User: The target is an archaeal YbhB/YbcL family Raf kinase inhibitor-like protein: MELIVSLDFDYYPDRHTCKGRDISPKVRIEGLQRRFMALMLEDHDAPERPFVHWVIWNVPARAVIPEGVSKTERPSELDGAVQGSTTGGNIGYEGPCPPRGRTHRYDLKVYGYDEPLDLGPGATREELLALLEGQSTQYGVAAADYGR

The starting design is a 92-residue minibinder: QKDKNSFVLEVMRMKDDEYAADMSPDRGGRRVTILEVKSDVKGDTVNLEIRFEDDGEEHPLRLRFDKSKSPIRLLVNPDDTEVDADDVRAAF

Computed backbone of the complex, before any changes:
Amino acid sequence: MELIVSLDFDYYPDRHTCKGRDISPKVRIEGLQRRFMALMLEDHDAPERPFVHWVIWNVPARAVIPEGVSKTERPSELDGAVQGSTTGGNIGYEGPCPPRGRTHRYDLKVYGYDEPLDLGPGATREELLALLEGQSTQYGVAAADYGR
Amino acid sequence: QKDKNSFVLEVMRMKDDEYAADMSPDRGGRRVTILEVKSDVKGDTVNLEIRFEDDGEEHPLRLRFDKSKSPIRLLVNPDDTEVDADDVRAAF
Repeated sequence: MELIVSLDFDYYPDRHTCKGRDISPKVRIEGLQRRFMALMLEDHDAPERPFVHWVIWNVPARAVIPEGVSKTERPSELDGAVQGSTTGGNIGYEGPCPPRGRTHRYDLKVYGYDEPLDLGPGATREELLALLEGQSTQYGVAAADYGR
Repeated sequence: QKDKNSFVLEVMRMKDDEYAADMSPDRGGRRVTILEVKSDVKGDTVNLEIRFEDDGEEHPLRLRFDKSKSPIRLLVNPDDTEVDADDVRAAF
């Protein structure tokens, strides 16, 4: 069963990138029928791929994730949510920062599931996917570009 | 030789032996759109039928793998129509 995942843009505004405030974007989710969701922001155009820009799970079901989710292990604005490590080694959202002169595409993947994951903060995309295996029933993707 | 339009195919097992698939360009090529993923699971063998759209044309891709290999991340060529996981190089 598919989710509809939406961003307010198809090209990242600077405030969500390394050229600006580097804060997470607002995310809209339609059709979620499960208790929780997990999100992963990935760059498959990077030399080291995927470059992981955001890993967050156990987000309670909601239609809108506000912009500017705190860059902490357990952001209080999303009660129960847990954030993992980016490829750059940071907790929480790390915005697009492609090589100068390059435009990359960033995929925001969202999974819906019913049982909270027993996964501690700082986990990688790969560790999260291992726990999602066989648990998720809904999936959706939103994409947007960014270049500098 | 890796071709100019090779794709990274990622496959993850969903609940109830359903499977999600995603395809992304390997080296900055054009994006394709997955239209449909159908799974047929017989014992430990998964047969996945993927229909995707590339530049307005539909293409089939059939992938066979043992359940234990999920999640799968594979490099596939644009001309591939059938792939056995034992014959495919991991993308990394």

Where does it sit?

Expert: Binder strand 1 pairs with the backbone of target G134 and S136, while strand 2 and the following loop face target H44, R49, R105, D107 and K109. Nothing here is measured: structures and effects on binding are all predictions. Each mutant is made from the template, the best design so far.

User: How would E10→N/S70→R change the interaction?

Expert: Binder E10 forms salt bridges with target K109 and R125, and S70 hydrogen-bonds to target E133. The swaps likely wouldn't change predicted binding, so the template stays. The pose shifts, N10 grazes K109, and R70 rests against E133.

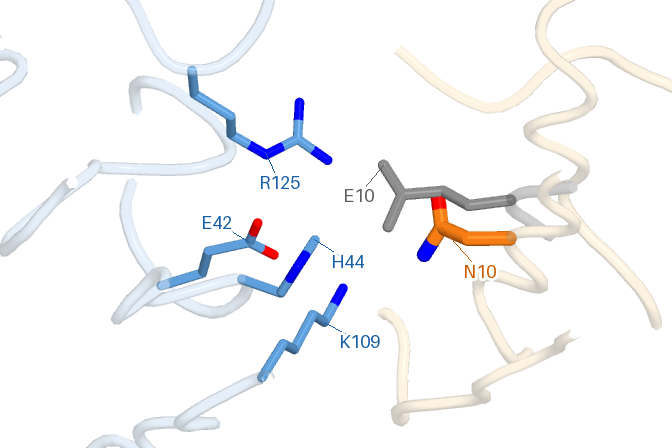
E10→N near target E42, K109 and R125, with the old side chain gray, the new one orange and target residues blue. Dashes in these pictures mark polar contacts in a single prediction; the discussion ignores those that don't recur across predictions.

User: Tell me whether K15→Y/R73→F affects binding.

Expert: K15 pairs backbones with target S136 and touches T137; R73 skims target R49 and P50. Predicted binding weakens. No reliable pose emerges, leaving the cause unclear.

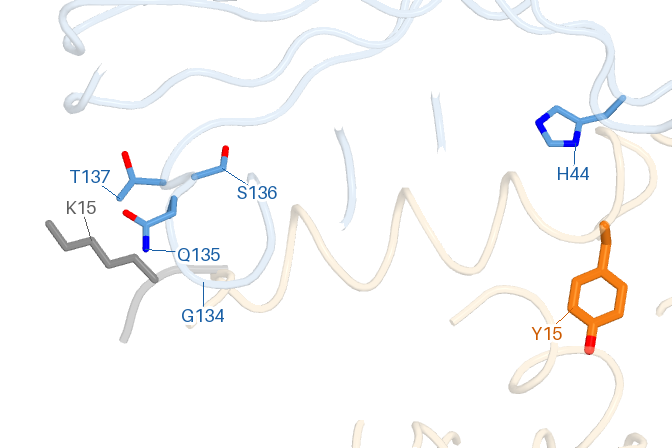
K15→Y overlaid on the template's pose, near target S136 and T137.

User: Assess whether E10→A/R30→K damages binding.

Expert: E10 bridges to target K109 and R125, while R30 has no lasting contact. Predicted binding is stable, and the template stays. A10 only brushes K109, and K30 target R105. Removing repulsion from target E42 may offset the lost bridges.

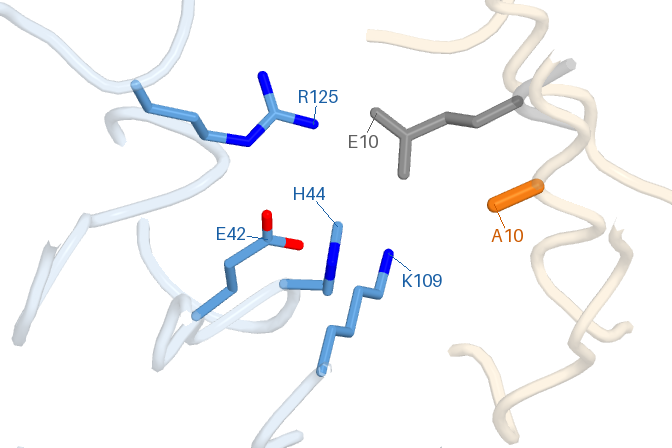
E10→A near target E42, K109 and R125.

User: How would R13→E/S70→M change the interaction?

Expert: R13 makes backbone hydrogen bonds with target E133 and G134, and binder S70 also bonds to E133. The pair is predicted to weaken binding, with no dependable pose. A new acid near E133, or losing the serine hydroxyl, could be responsible.

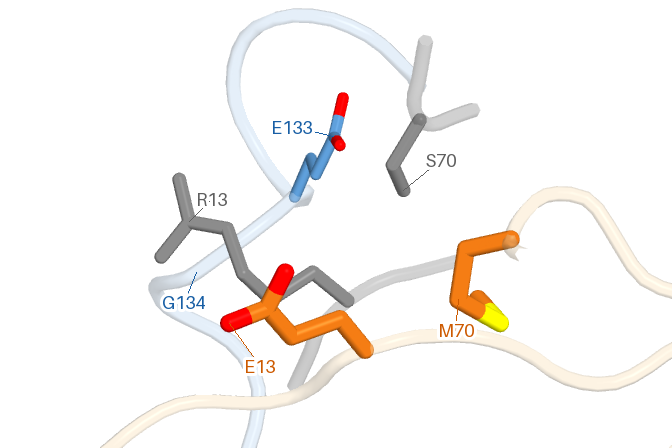
R13→E/S70→M near target E133 and G134.

User: Tell me whether D22→H/S24→F affects binding.

Expert: D22 bridges to target K109 but lies near the acidic D107; S24 touches target H44. Predicted binding improves greatly, and this becomes the template. H22 hydrogen-bonds to D107 and packs against it and target V141, while F24 lies against H44. Relieved repulsion and a broader aromatic contact probably outweigh the lost salt bridges, though neither swap is isolated.

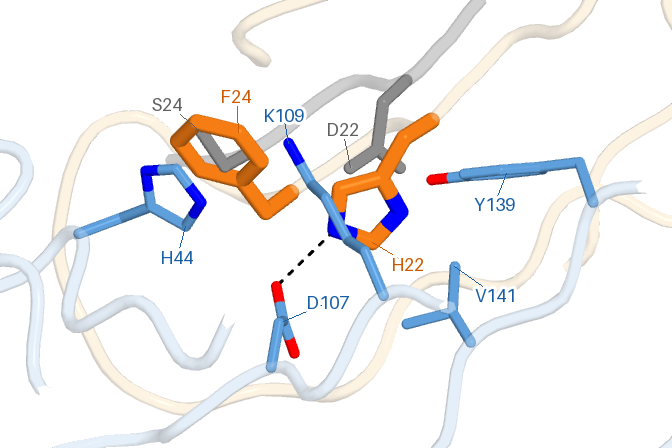
D22→H/S24→F near target H44, D107, K109 and V141.

User: Assess whether M12→F/K15→S damages binding.

Expert: M12 nestles against target Y111, L132 and E133, and K15 runs along target Q135 to T137. Predicted binding holds steady, leaving the template unchanged. F12 additionally reaches target L129, while S15 only grazes target G134, so a gain and a loss may cancel.

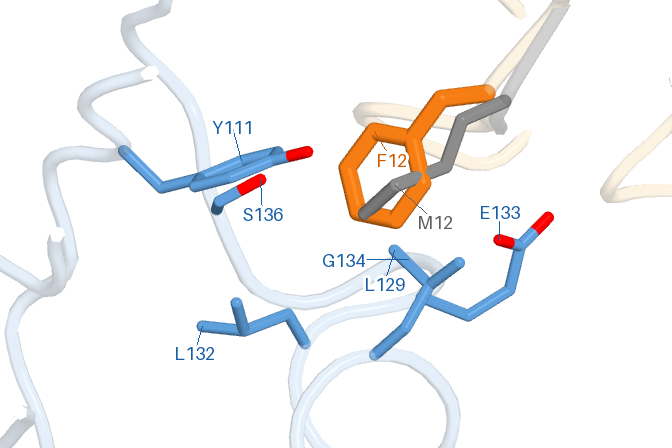
M12→F near target Y111, L129, L132 and E133.

User: How would K2→F/P71→R change the interaction?

Expert: K2 has no steady contact, and P71, on strand 6, just brushes target E133. The swaps are predicted to strengthen binding, and both carry forward. R71 forms salt bridges with target E126 and E133 and leans on L129, although binder E10 loses its bridge to target K109. F2 makes no steady contact, so arginine's match to this acidic patch is the likelier cause.

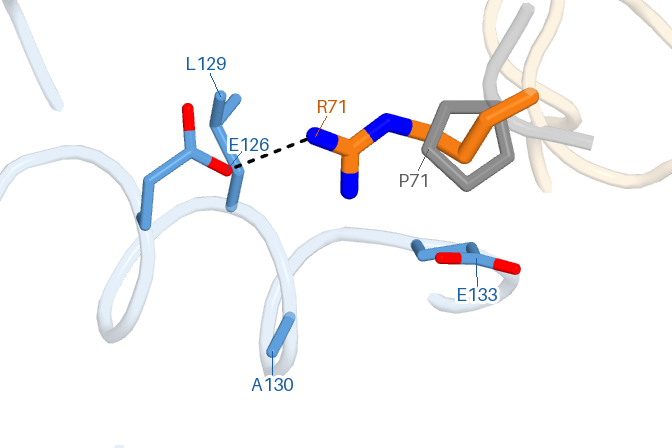
P71→R near target E126, L129 and E133.

User: Tell me whether I72→F/V88→R affects binding.

Expert: Neither I72, on strand 6, nor loop residue V88 consistently touches the target. Predicted binding improves, and both swaps join the template. The new residues make no steady contact either. Binder E10 regains its bridge to target K109, but any effect appears indirect.

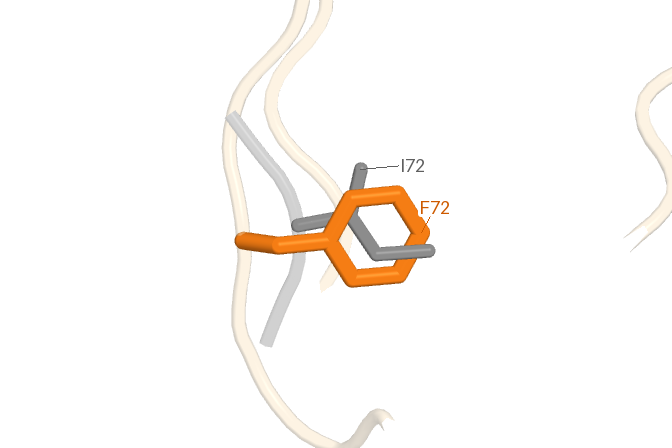
I72→F, with no target residue close enough to draw.

User: Assess whether M14→Q/D26→W damages binding.

Expert: M14 lies across target S136, T137 and Q138, and D26 forms a salt bridge with target R49. Predicted binding suffers badly, with no trustworthy pose. Glutamine is more polar than methionine, and tryptophan cannot keep the bridge; either could matter.

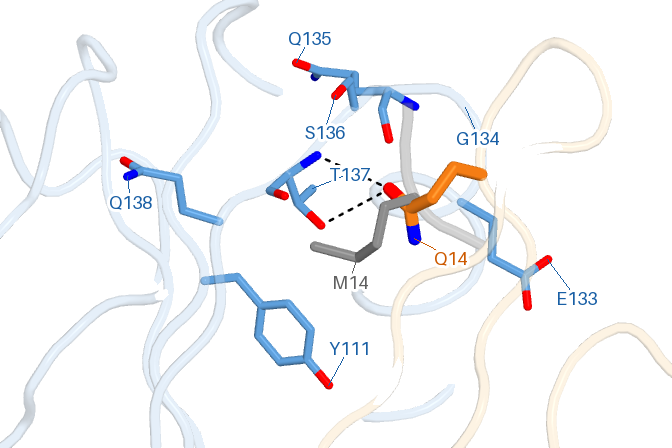
M14→Q near target S136, T137 and Q138.

User: How would D26→E/H59→K change the interaction?

Expert: D26 pairs with target R49, while H59, on strand 5, has no steady partner. Predicted binding hardly changes, so the template stays. A backbone hydrogen bond between E26 and R49 replaces the salt bridge, perhaps compensating. K59 remains unengaged.

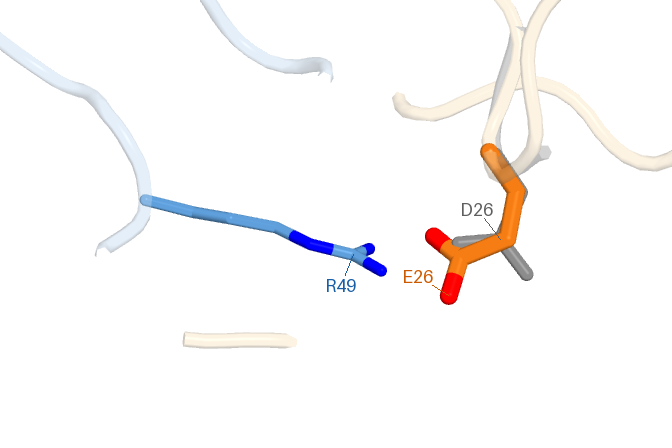
D26→E near target R49.

User: Tell me whether E10→D/K15→N affects binding.

Expert: E10 bridges to target K109 and R125, and K15 pairs backbones with target S136. Predicted binding weakens sharply, and no clear pose forms. Aspartate and asparagine both favor strands poorly, so together they may unsettle strand 1, though asparagine was tolerated at position 10.

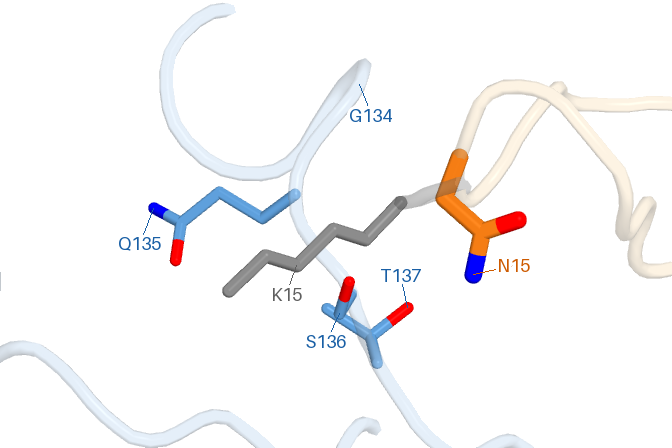
K15→N near target Q135, S136 and T137.

User: Assess whether M12→F/F24→S damages binding.

Expert: M12 contacts target Y111, L132 and E133, and F24 covers target H44. Predicted binding suffers greatly. F12 again adds target L129 and S24 still touches H44, but binder R71 loses its E133 bridge. Since F12 was tolerated earlier, losing the ring at 24 is the likelier cause.

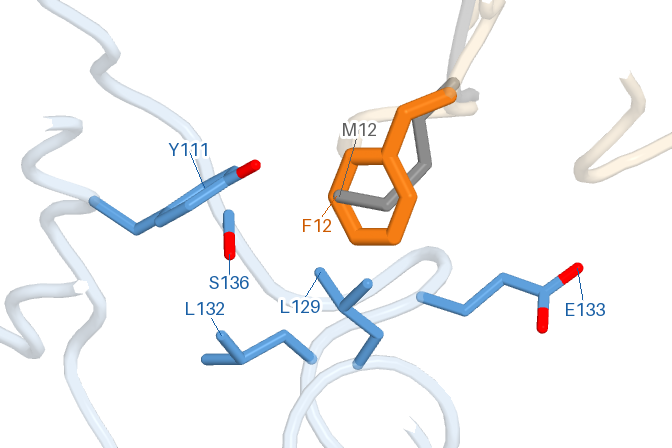
M12→F near target Y111, L129, L132 and E133.

User: How would M14→L/H22→Y change the interaction?

Expert: M14 spans target S136 to Q138; H22 bonds to target D107 and touches V141. The swaps are predicted to weaken binding severely. L14 reaches only S136, while Y22 keeps histidine's contacts and adds target K109. Leucine's shorter reach may be the cost, though tyrosine's bulk could contribute.

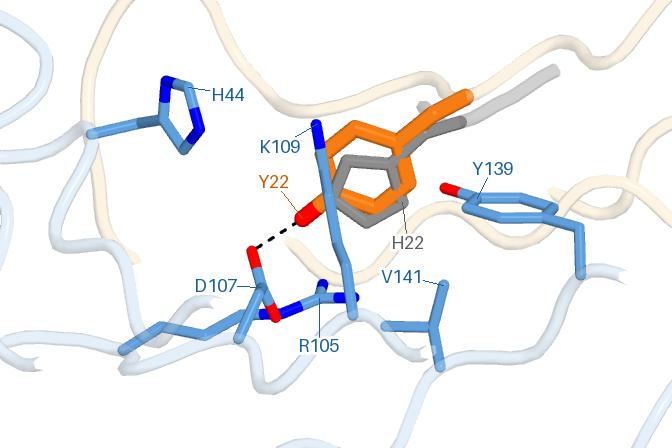
H22→Y near target D107, K109 and V141.

User: Tell me whether A21→F/M23→V affects binding.

Expert: These strand 2 residues only graze target Y139 and R105, respectively. Predicted binding weakens. F21 still skims Y139, and V23 brushes target D107. Binder V32 loses its backbone hydrogen bond to R105 while binder R31 nears that like charge, suggesting an indirect penalty.

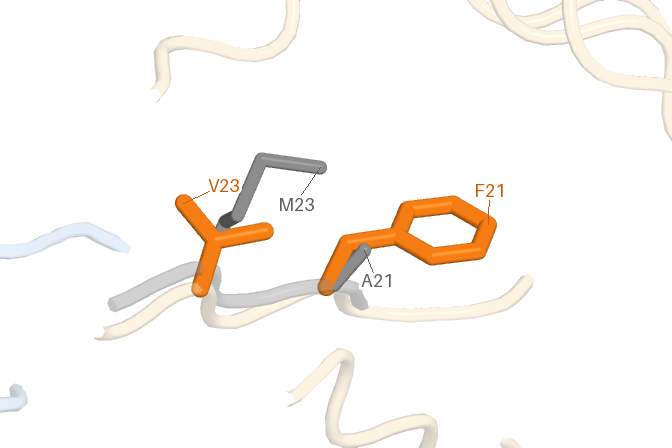
A21→F/M23→V, with no target residue close enough to draw.

User: Assess whether K15→L/F24→Y damages binding.

Expert: K15 follows target Q135 to T137, and F24 rests on target H44. Predicted binding suffers heavily. Without a credible pose, contacts cannot show which swap is responsible.

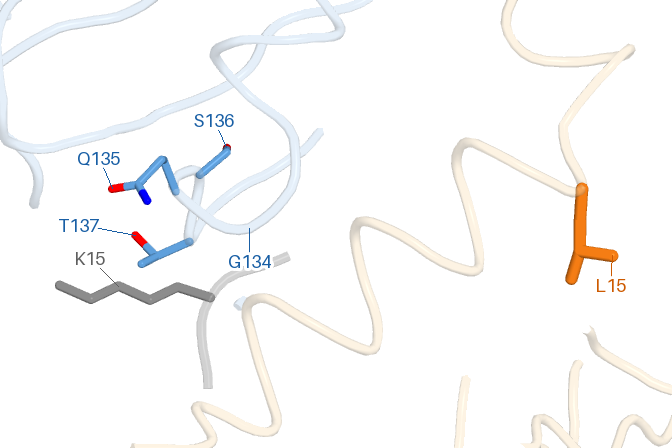
K15→L overlaid on the template's pose, near target Q135, S136 and T137.

User: How would E10→V/K15→M change the interaction?

Expert: E10 pairs with target K109 and R125, and K15 with the backbone of target S136. Predicted binding is much weaker, with no settled pose. Position 10 tolerated alanine and asparagine in the starting design, which points tentatively to the swap at 15.

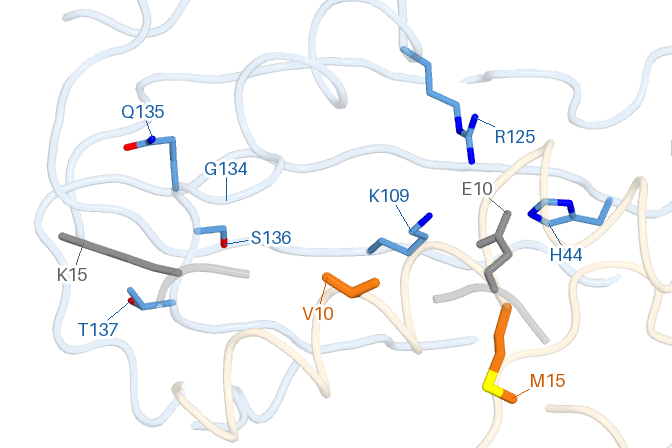
E10→V/K15→M overlaid on the template's pose, near target K109, R125 and S136.

User: Tell me whether H22→L/F24→Y affects binding.

Expert: H22 bonds to target D107 and touches V141; F24 meets target H44. Predicted binding appears unaffected, and the template stays. L22 keeps the packing without the hydrogen bond, while Y24 both touches and hydrogen-bonds to H44. This suggests K15→L was the greater problem when paired with F24→Y.

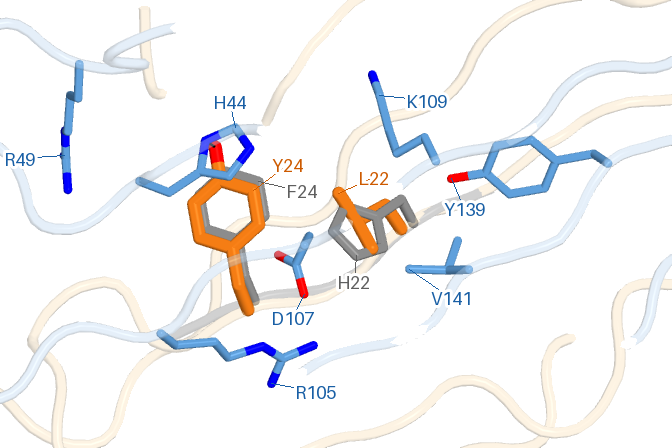
H22→L/F24→Y near target H44, D107 and V141.

User: Assess whether H22→N/F24→S damages binding.

Expert: H22 sits against target D107 and V141, and F24 against target H44. Predicted binding suffers. N22 still bonds to D107 and touches target K109 but misses V141, and S24 scarcely reaches H44. Packing seems to matter more here than the hydrogen bond.

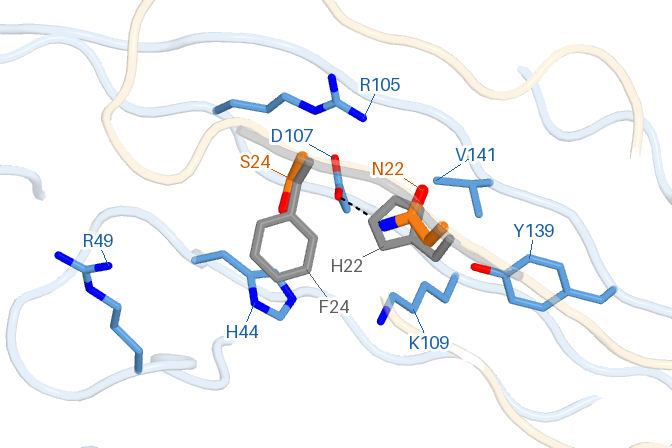
H22→N/F24→S near target H44, D107, K109 and V141.

User: How would F24→G/F92→M change the interaction?

Expert: F24 covers target H44, and the terminal F92 grazes target R49. The swaps are predicted to weaken binding greatly. Neither new residue holds a contact. Glycine removes the ring and may loosen strand 2, consistent with the losses in both serine mutants at 24.

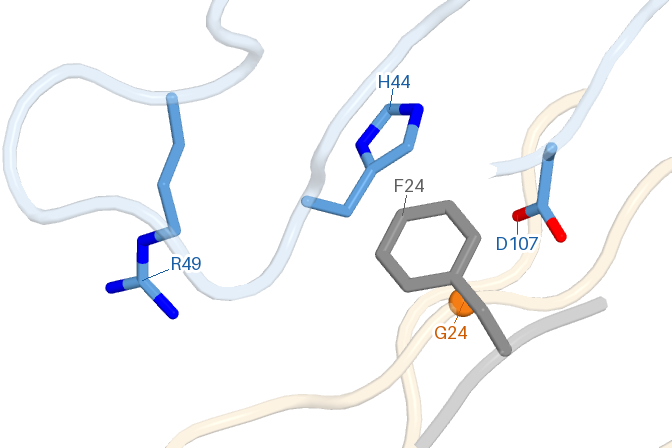
F24→G near target H44, R49 and D107.

User: Which design comes out best, and what does this target want?

Expert: The best carries K2→F/D22→H/S24→F/P71→R/I72→F/V88→R and is predicted to bind far better than the start, with a confidently modelled interface: QFDKNSFVLEVMRMKDDEYAAHMFPDRGGRRVTILEVKSDVKGDTVNLEIRFEDDGEEHPLRLRFDKSKSRFRLLVNPDDTEVDADDRRAAF

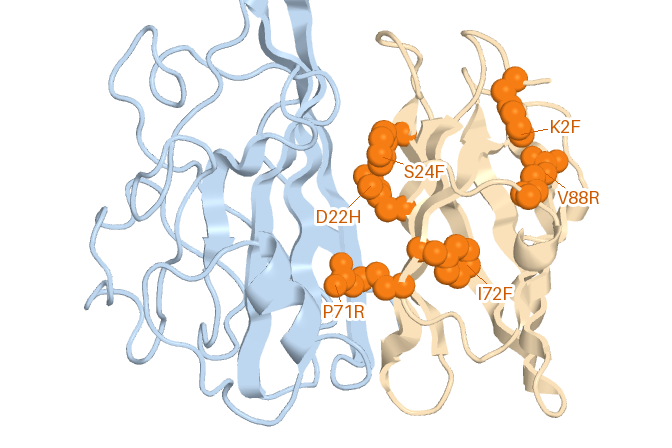
The final complex, with the target pale blue, the binder pale orange and changed side chains as orange spheres.

The predictions favor an aromatic residue at binder position 24 against target H44, and an uncharged side chain at 22, such as histidine or leucine, that packs against target D107 and V141. They also favor arginine at 71 between target E126 and E133, and an acid at 26 near target R49. F72 and R88 accompany a gain that direct contacts don't explain.

Along strand 1, they favor backbone pairing with target G134 and S136, a large hydrophobic residue at 12, methionine at 14 and lysine at 15, where serine is the only replacement tried that is tolerated. The salt bridges of binder E10 look dispensable, at least in the starting design.

They disfavor small residues at 24, bulky hydrophobic ones at 15 or 26, and acids facing target D107 or E133. Because every mutant pairs two swaps, these preferences for single positions remain inferences.